User: The target is a DUF370 domain-containing protein.

Target sequence: MMYVHAGNSRIIRTKSIIGIFDMDTATMAPATREFLKRAEKDGRLVNIREELPKSFIVTEDPGKKVYVSQLSVGALIGRSREGE

Starting antibody Fv, numbered sequentially along each chain: VH: QVQLVQSGAEVKKPGSSVKVSCKASGGTSRVSLVGWVRQAPGQGLEWVGSVITVVDLANYARKFQGRVTITADKSSNIAYMELTSLRFEDTAVYYCARREHDPGTLTTGKSFHGLEVWGQGTTVTVSS VL: QSALTQPPSASGSPGQSVTISCTGTYNDVGKELVFSWYQQHAGKVPKLMIFEDSKRASGVPDRFSGSKSGNTASLTVSGLQAEDEADYYCSSGPLYGIYMVFGGGTKLTVL

Predicted complex (target, then binder):
Amino acid sequence: MMYVHAGNSRIIRTKSIIGIFDMDTATMAPATREFLKRAEKDGRLVNIREELPKSFIVTEDPGKKVYVSQLSVGALIGRSREGE
Amino acid sequence: QVQLVQSGAEVKKPGSSVKVSCKASGGTSRVSLVGWVRQAPGQGLEWVGSVITVVDLANYARKFQGRVTITADKSSNIAYMELTSLRFEDTAVYYCARREHDPGTLTTGKSFHGLEVWGQGTTVTVSS
Amino acid sequence: QSALTQPPSASGSPGQSVTISCTGTYNDVGKELVFSWYQQHAGKVPKLMIFEDSKRASGVPDRFSGSKSGNTASLTVSGLQAEDEADYYCSSGPLYGIYMVFGGGTKLTVL
Repeated sequence: MMYVHAGNSRIIRTKSIIGIFDMDTATMAPATREFLKRAEKDGRLVNIREELPKSFIVTEDPGKKVYVSQLSVGALIGRSREGE
Repeated sequence: QVQLVQSGAEVKKPGSSVKVSCKASGGTSRVSLVGWVRQAPGQGLEWVGSVITVVDLANYARKFQGRVTITADKSSNIAYMELTSLRFEDTAVYYCARREHDPGTLTTGKSFHGLEVWGQGTTVTVSS
Repeated sequence: QSALTQPPSASGSPGQSVTISCTGTYNDVGKELVFSWYQQHAGKVPKLMIFEDSKRASGVPDRFSGSKSGNTASLTVSGLQAEDEADYYCSSGPLYGIYMVFGGGTKLTVL
């Protein structure tokens, strides 16, 4: 079973991932900011660390969690290939 | 092998709303992006917005923000675009288009860009 | 506030090569943009030709090629044929996002 190491000992099953998005460019769109605000209001937003966020991971985990990570999308993709 | 069939032509008055549907059939992926692109008579392609099918993460072009809503129902494979407060300049053919996305293998920088399959278009005419 | 500029027209004779440019004015510091190209014959629906800058869509002949340098994407059609006469649209957006814009289109005429 393959996993992505998303930082701070958090692991995410690759099969549950819908997409991984760059925080800066994706949140330039107002609708993406609204999506993240809804996730937070619904208790679905999981901040992996308090550091500056670089990416967010949208999943089909139970509760449809959205993980906010300090790792770049490139770093997350590199980690998933290692977990093959 | 995915095919897209859109709802029929609409004639609407200014100030009203329209909701266009787009049904996918065939071998869709677990995750798909559905984009809506319009083309006014004699004009070019204009992106209206897109949605990721399983999680309702949508983005809209700035000029449509506030009056467009794009949704998708994965269980039925139907996506919708609703445009409100219609104006004469909203007269156009509205296309749905899809990109199938498989994030289960994150082996290369896979993107949601590149709309592979297109519906037949739905003509929306705004006329008084 | 992104915009994509394409020449409004291009032309070539059968067998020649034609290159259509697509230049973005949006500057997203430190973030990668990707480009796609679509072909549209008169009265027909658009068809994806190139995605992720240089990848050909399924069934697209290898005489269609795409490239990118900075904020400028290029579509090159080599061995020009009569059926290549169409409108060509570029699109772009951030690699790890779903937002996009289209260029104004280029009418390619085969002489």

All structures and effects on binding here are computed predictions, not measurements.

Give me a call on the first trial, heavy-chain G to V at position 109: keep, cut, or indifferent?

Reply: Keep; predicted binding improves. In CDR-H3, G109 only grazes target I77, whereas valine packs against it, probably supplying nonpolar surface that glycine lacks. This becomes the baseline.

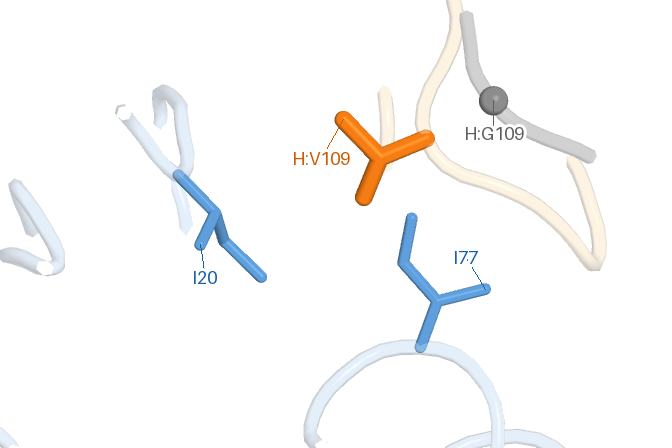
Heavy-chain G to V at position 109 near target I20 and I77, with the old binder laid onto the new pose (old side chain gray, new orange, target blue). Here and below, any dashes link polar atoms that lie close in one sampled model; some don't hold up in repeat predictions, and the text doesn't count them.

User: Does heavy-chain R to K at position 30 undermine the baseline?

Reply: Yes, predicted binding falls sharply. R30, in CDR-H1, hydrogen-bonds to the backbone of target K15 and I17 and forms a salt bridge with E60. Lysine merely brushes E60, and heavy-chain P103 loses target I18. Charge alone seems insufficient without arginine's reach and multiple hydrogen-bond donors.

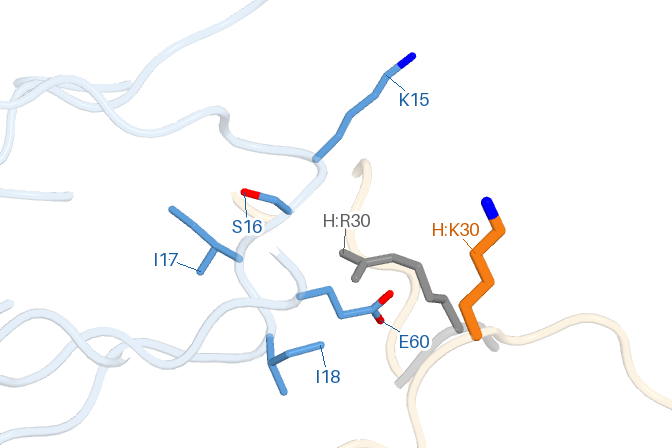
Heavy-chain R to K at position 30, with target K15, I17 and E60.

User: With heavy-chain P to F at position 103 and light-chain Y to H at position 96, do we lose affinity?

Reply: Yes, predicted affinity falls. In CDR-H3, F103 keeps target I17 but trades I18 for I20. In CDR-L3, H96 retains tyrosine's backbone hydrogen bond with target D22 and contact with V73, but stops packing on F21, D22 and I77. The smaller, more polar ring may cover this patch poorly, though either substitution could be responsible.

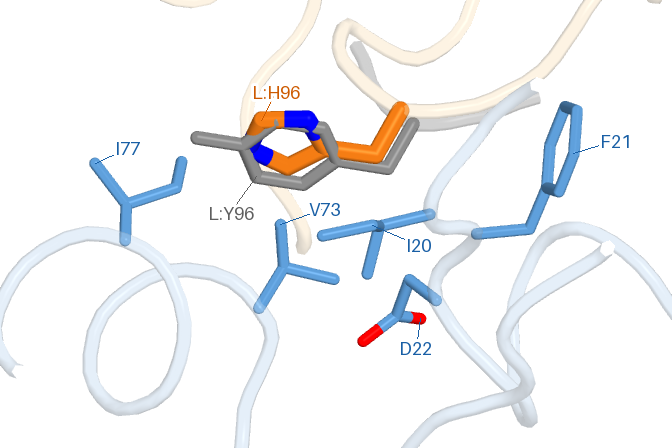
Light-chain Y to H at position 96, with target F21, D22, V73 and I77.

User: Any binding penalty from heavy-chain P to E at position 103 with light-chain P to S at position 94?

Reply: Yes, a large predicted penalty, with no reliable pose. In the baseline, P103 rests on target I17 and I18, and P94, in CDR-L3, on target T25. A charge beside isoleucines could be costly, as could loosening either loop by removing proline.

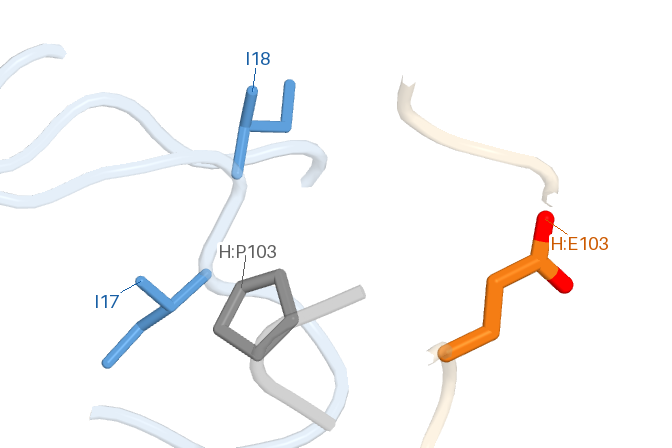
Heavy-chain P to E at position 103, laid onto the earlier pose beside target I17 and I18.

User: Should light-chain K to M at position 31 bind worse than the baseline?

Reply: Yes, it is predicted to bind far worse, and its placement is uncertain. K31, in CDR-L1, packs on target D22 and T25 and forms a salt bridge with D22. Methionine is similarly long but neutral, suggesting that the positive charge matters here.

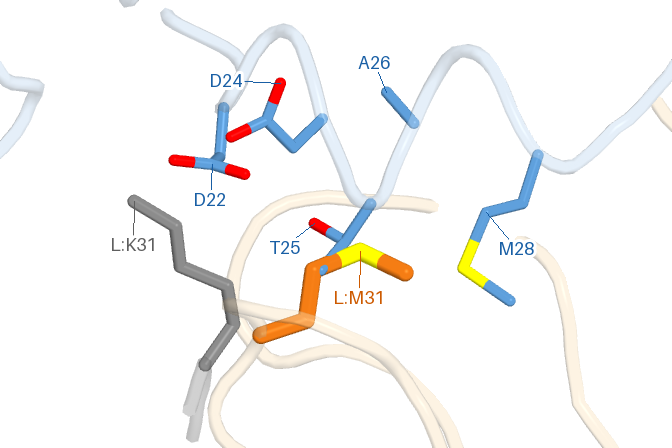
Light-chain K to M at position 31, laid onto the earlier pose near target D22, D24 and T25.

User: Does heavy-chain N to L at position 59 with light-chain K to D at position 31 favor binding or disfavor it?

Reply: The prediction strongly disfavors it and gives no dependable pose. Leucine cannot reproduce the hydrogen bond from N59, in CDR-H2, to target T32. Aspartate would put a negative charge near target D22, where lysine makes its salt bridge. Both may hurt.

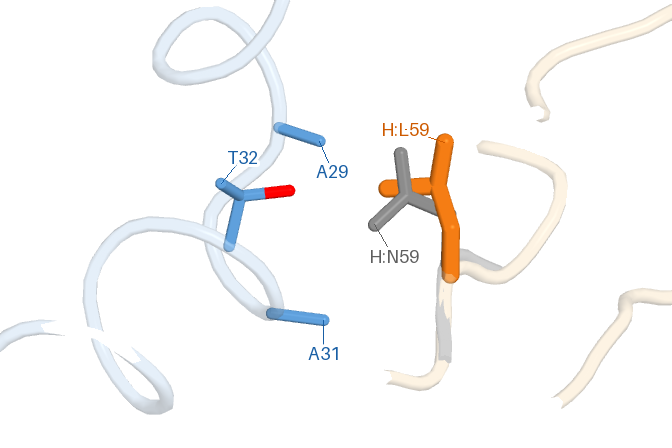
Heavy-chain N to L at position 59, with target A29, A31 and T32.

User: Keep or cut heavy-chain R to Y at position 30 with heavy-chain N to L at position 59?

Reply: Cut; predicted binding worsens greatly, and no convincing pose emerges. Tyrosine lacks arginine's charge for target E60, and leucine again offers no hydrogen bond to target T32. This trial cannot separate their effects.

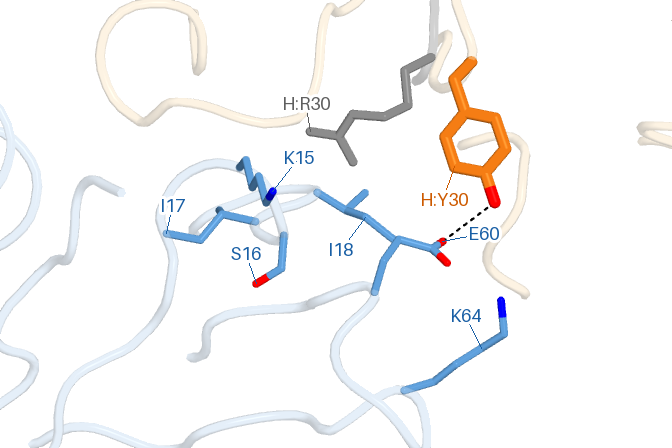
Heavy-chain R to Y at position 30, with target K15, I17 and E60.

User: Does heavy-chain L to F at position 57 with light-chain G to S at position 97 undermine what the baseline does well?

Reply: No, it builds on it, with better predicted binding. In CDR-H2, F57 keeps leucine's contacts with target F21, T32 and F35 and adds F56, plausibly suiting this aromatic cluster. In CDR-L3, S97 skims target F21, as glycine does, and now T25. The gain comes despite heavy-chain R30 losing its hydrogen bonds to the target backbone and heavy-chain P103 losing target I17. Neither substitution earns sole credit, and both join the baseline.

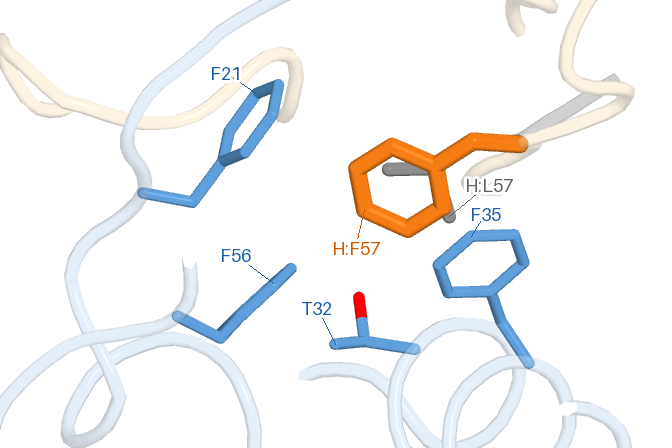
Heavy-chain L to F at position 57, with target F21, T32, F35 and F56.

User: If we make heavy-chain T to S at position 105, do we lose affinity?

Reply: No, predicted affinity is about level. Both residues sit in CDR-H3 with only glancing contact to target T14, so threonine's methyl group seems to contribute little. The baseline keeps T105.

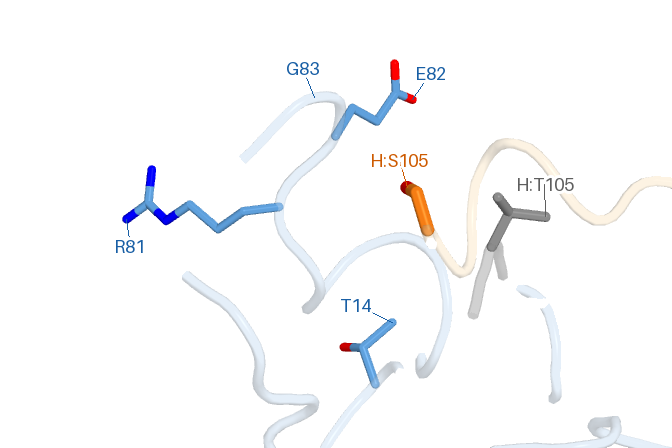
Heavy-chain T to S at position 105, with target T14 and R81.

User: Any penalty from heavy-chain F to V at position 57 with light-chain V to I at position 29?

Reply: Yes, a heavy predicted penalty, with no trustworthy pose. Valine may be too short to reach the target aromatics that F57 contacts. However, V29, in CDR-L1, packs on target D24, and the larger isoleucine could also disturb that fit.

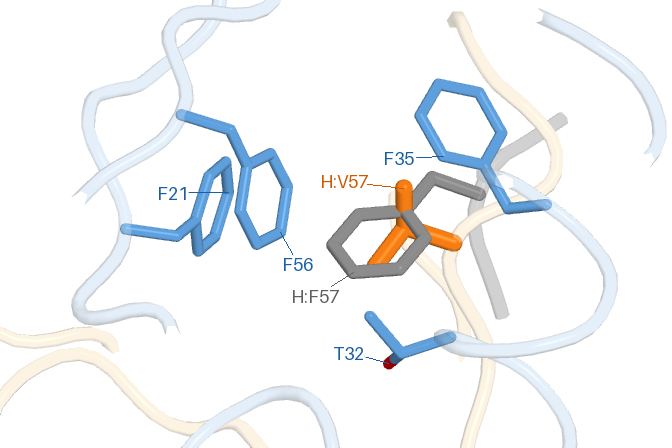
Heavy-chain F to V at position 57, with target F21, T32, F35 and F56.

User: Should heavy-chain A to P at position 58 bind worse than the baseline?

Reply: Yes, it is expected to bind worse. Both residues only graze target A31 and T32, so the contacts don't explain the loss. Proline might strain the CDR-H2 backbone between F57 and N59.

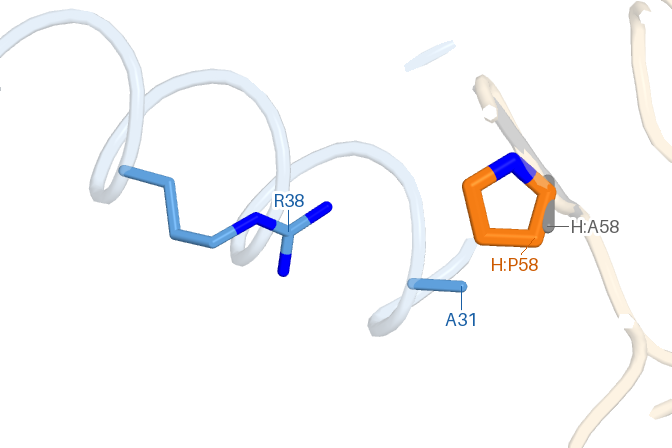
Heavy-chain A to P at position 58, with target A31 and R38.

User: Do heavy-chain N to L at position 59 and heavy-chain H to W at position 101 together favor binding or disfavor it?

Reply: They strongly disfavor it in the prediction. L59 exchanges the hydrogen bond to target T32 for packing on A31. In CDR-H3, W101 preserves histidine's hydrogen bond to the target I18 backbone. Elsewhere, heavy-chain R30 loses its salt bridge to target E60, heavy-chain L106 loses target V4, and heavy-chain V109 loses target I20. Tryptophan's bulk may shift the interface, though leucine could also be responsible.

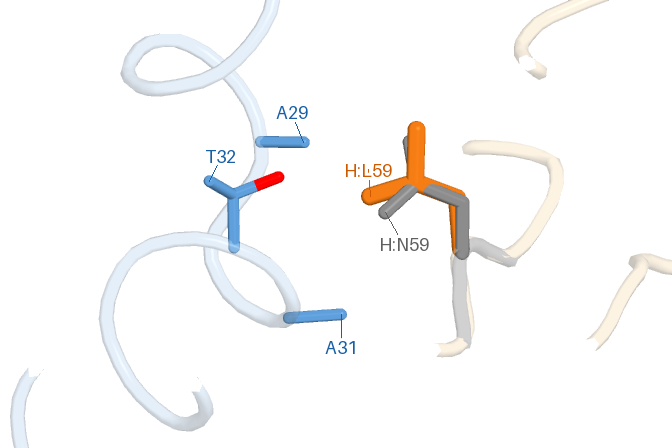
Heavy-chain N to L at position 59, with target A29, A31 and T32.

User: What is your call on heavy-chain F to N at position 57 with heavy-chain N to W at position 59?

Reply: Cut; predicted binding is far worse, and the pose is unresolved. This would put a small polar group against target F21, F35 and F56, and a bulky ring where asparagine bonds to target T32. Either mismatch could explain it.

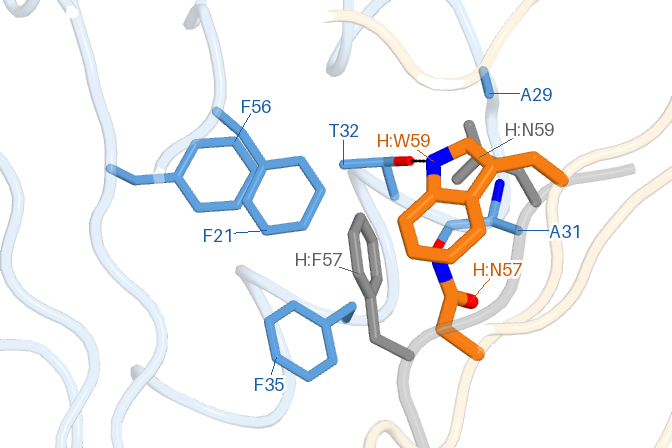
Heavy-chain F to N at position 57 and N to W at position 59, with target F21, T32, F35 and F56.

User: Does heavy-chain I to S at position 52 undermine the baseline?

Reply: Yes, predicted binding drops steeply, leaving no credible pose. I52, in CDR-H2, packs on target F21. Small, polar serine probably leaves that ring poorly covered and may also weaken the loop's own packing.

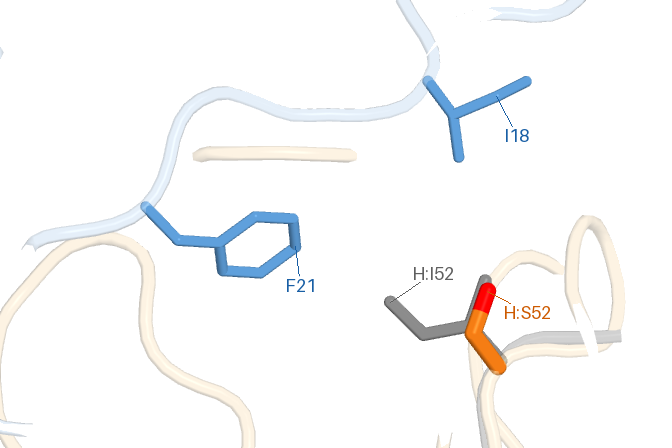
Heavy-chain I to S at position 52, laid onto the earlier pose beside target I18 and F21.

User: With heavy-chain R to K at position 30 and light-chain Y to L at position 96, do we lose affinity?

Reply: Yes, predicted affinity falls a long way. This time K30 keeps the salt bridge to target E60. L96 still packs on target F21, D22 and V73 but loses the backbone hydrogen bond with D22. Heavy-chain I52 loses target F21, and target I20 passes from heavy-chain V109 to L106. Lysine alone is costly in an earlier trial, so leucine's share is unclear.

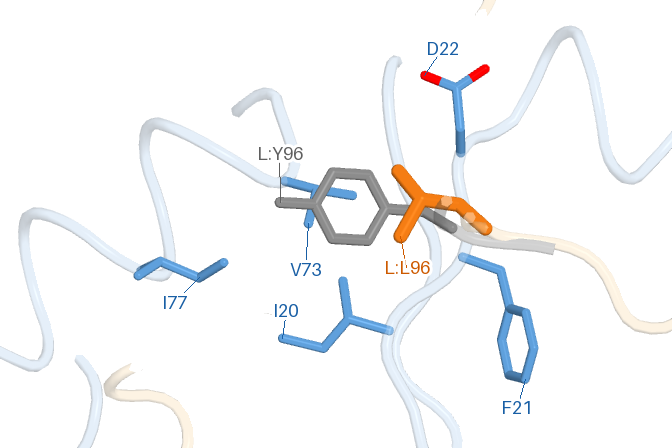
Light-chain Y to L at position 96, with target F21, D22, V73 and I77.

User: Any penalty from heavy-chain F to L at position 57 with heavy-chain E to D at position 116?

Reply: None is predicted, and no bonus either. L57 gives up target F56 but keeps F21, T32 and F35, while heavy-chain R30 regains its hydrogen bond to the target K15 backbone. Position 116, in CDR-H3, has no stable target contact with either residue. The ring at 57 thus seems dispensable, and the earlier gain may owe something to light-chain S97. The baseline stands.

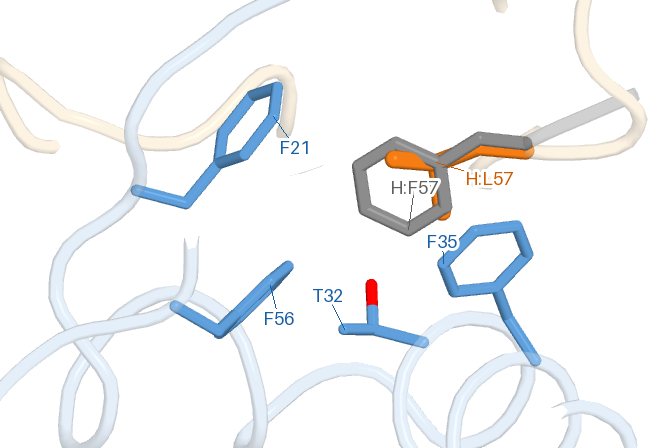
Heavy-chain F to L at position 57, with target F21, T32, F35 and F56.

User: Which design is best overall, and what does this target want?

Reply: The best carries heavy-chain G to V at position 109, heavy-chain L to F at position 57 and light-chain G to S at position 97. It is predicted to bind far better than the start, with moderate confidence in its interface.

Final sequence: VH: QVQLVQSGAEVKKPGSSVKVSCKASGGTSRVSLVGWVRQAPGQGLEWVGSVITVVDFANYARKFQGRVTITADKSSNIAYMELTSLRFEDTAVYYCARREHDPGTLTTVKSFHGLEVWGQGTTVTVSS VL: QSALTQPPSASGSPGQSVTISCTGTYNDVGKELVFSWYQQHAGKVPKLMIFEDSKRASGVPDRFSGSKSGNTASLTVSGLQAEDEADYYCSSGPLYSIYMVFGGGTKLTVL

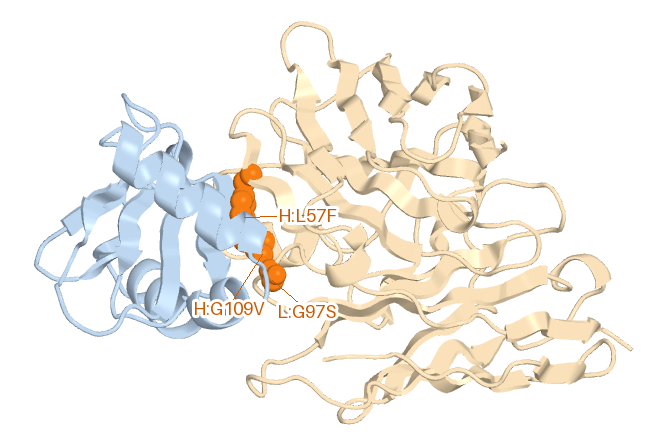
The whole final complex, with the target pale blue, the binder pale orange and side chains that differ from the start as orange spheres.

The predictions favor hydrophobic cover around target F21. That comes from heavy-chain I52, F or L at heavy-chain 57, and heavy-chain V109, which ends up against target G19, I20 and F21. Light-chain Y96 adds packing and a backbone hydrogen bond with target D22.

They also favor positive partners for the target's acidic residues: arginine specifically at heavy-chain 30 for E60, and lysine at light-chain 31 for D22 and D24. Heavy-chain N59 looks worth keeping for its hydrogen bond to target T32, though it is never changed alone.

The clearest things to avoid are serine at heavy-chain 52, lysine at heavy-chain 30, proline at heavy-chain 58 and loss of the charge at light-chain 31. Small side chains at heavy-chain 57 and replacements for heavy-chain P103 or light-chain Y96 also look unfavorable, but that evidence comes only from paired substitutions.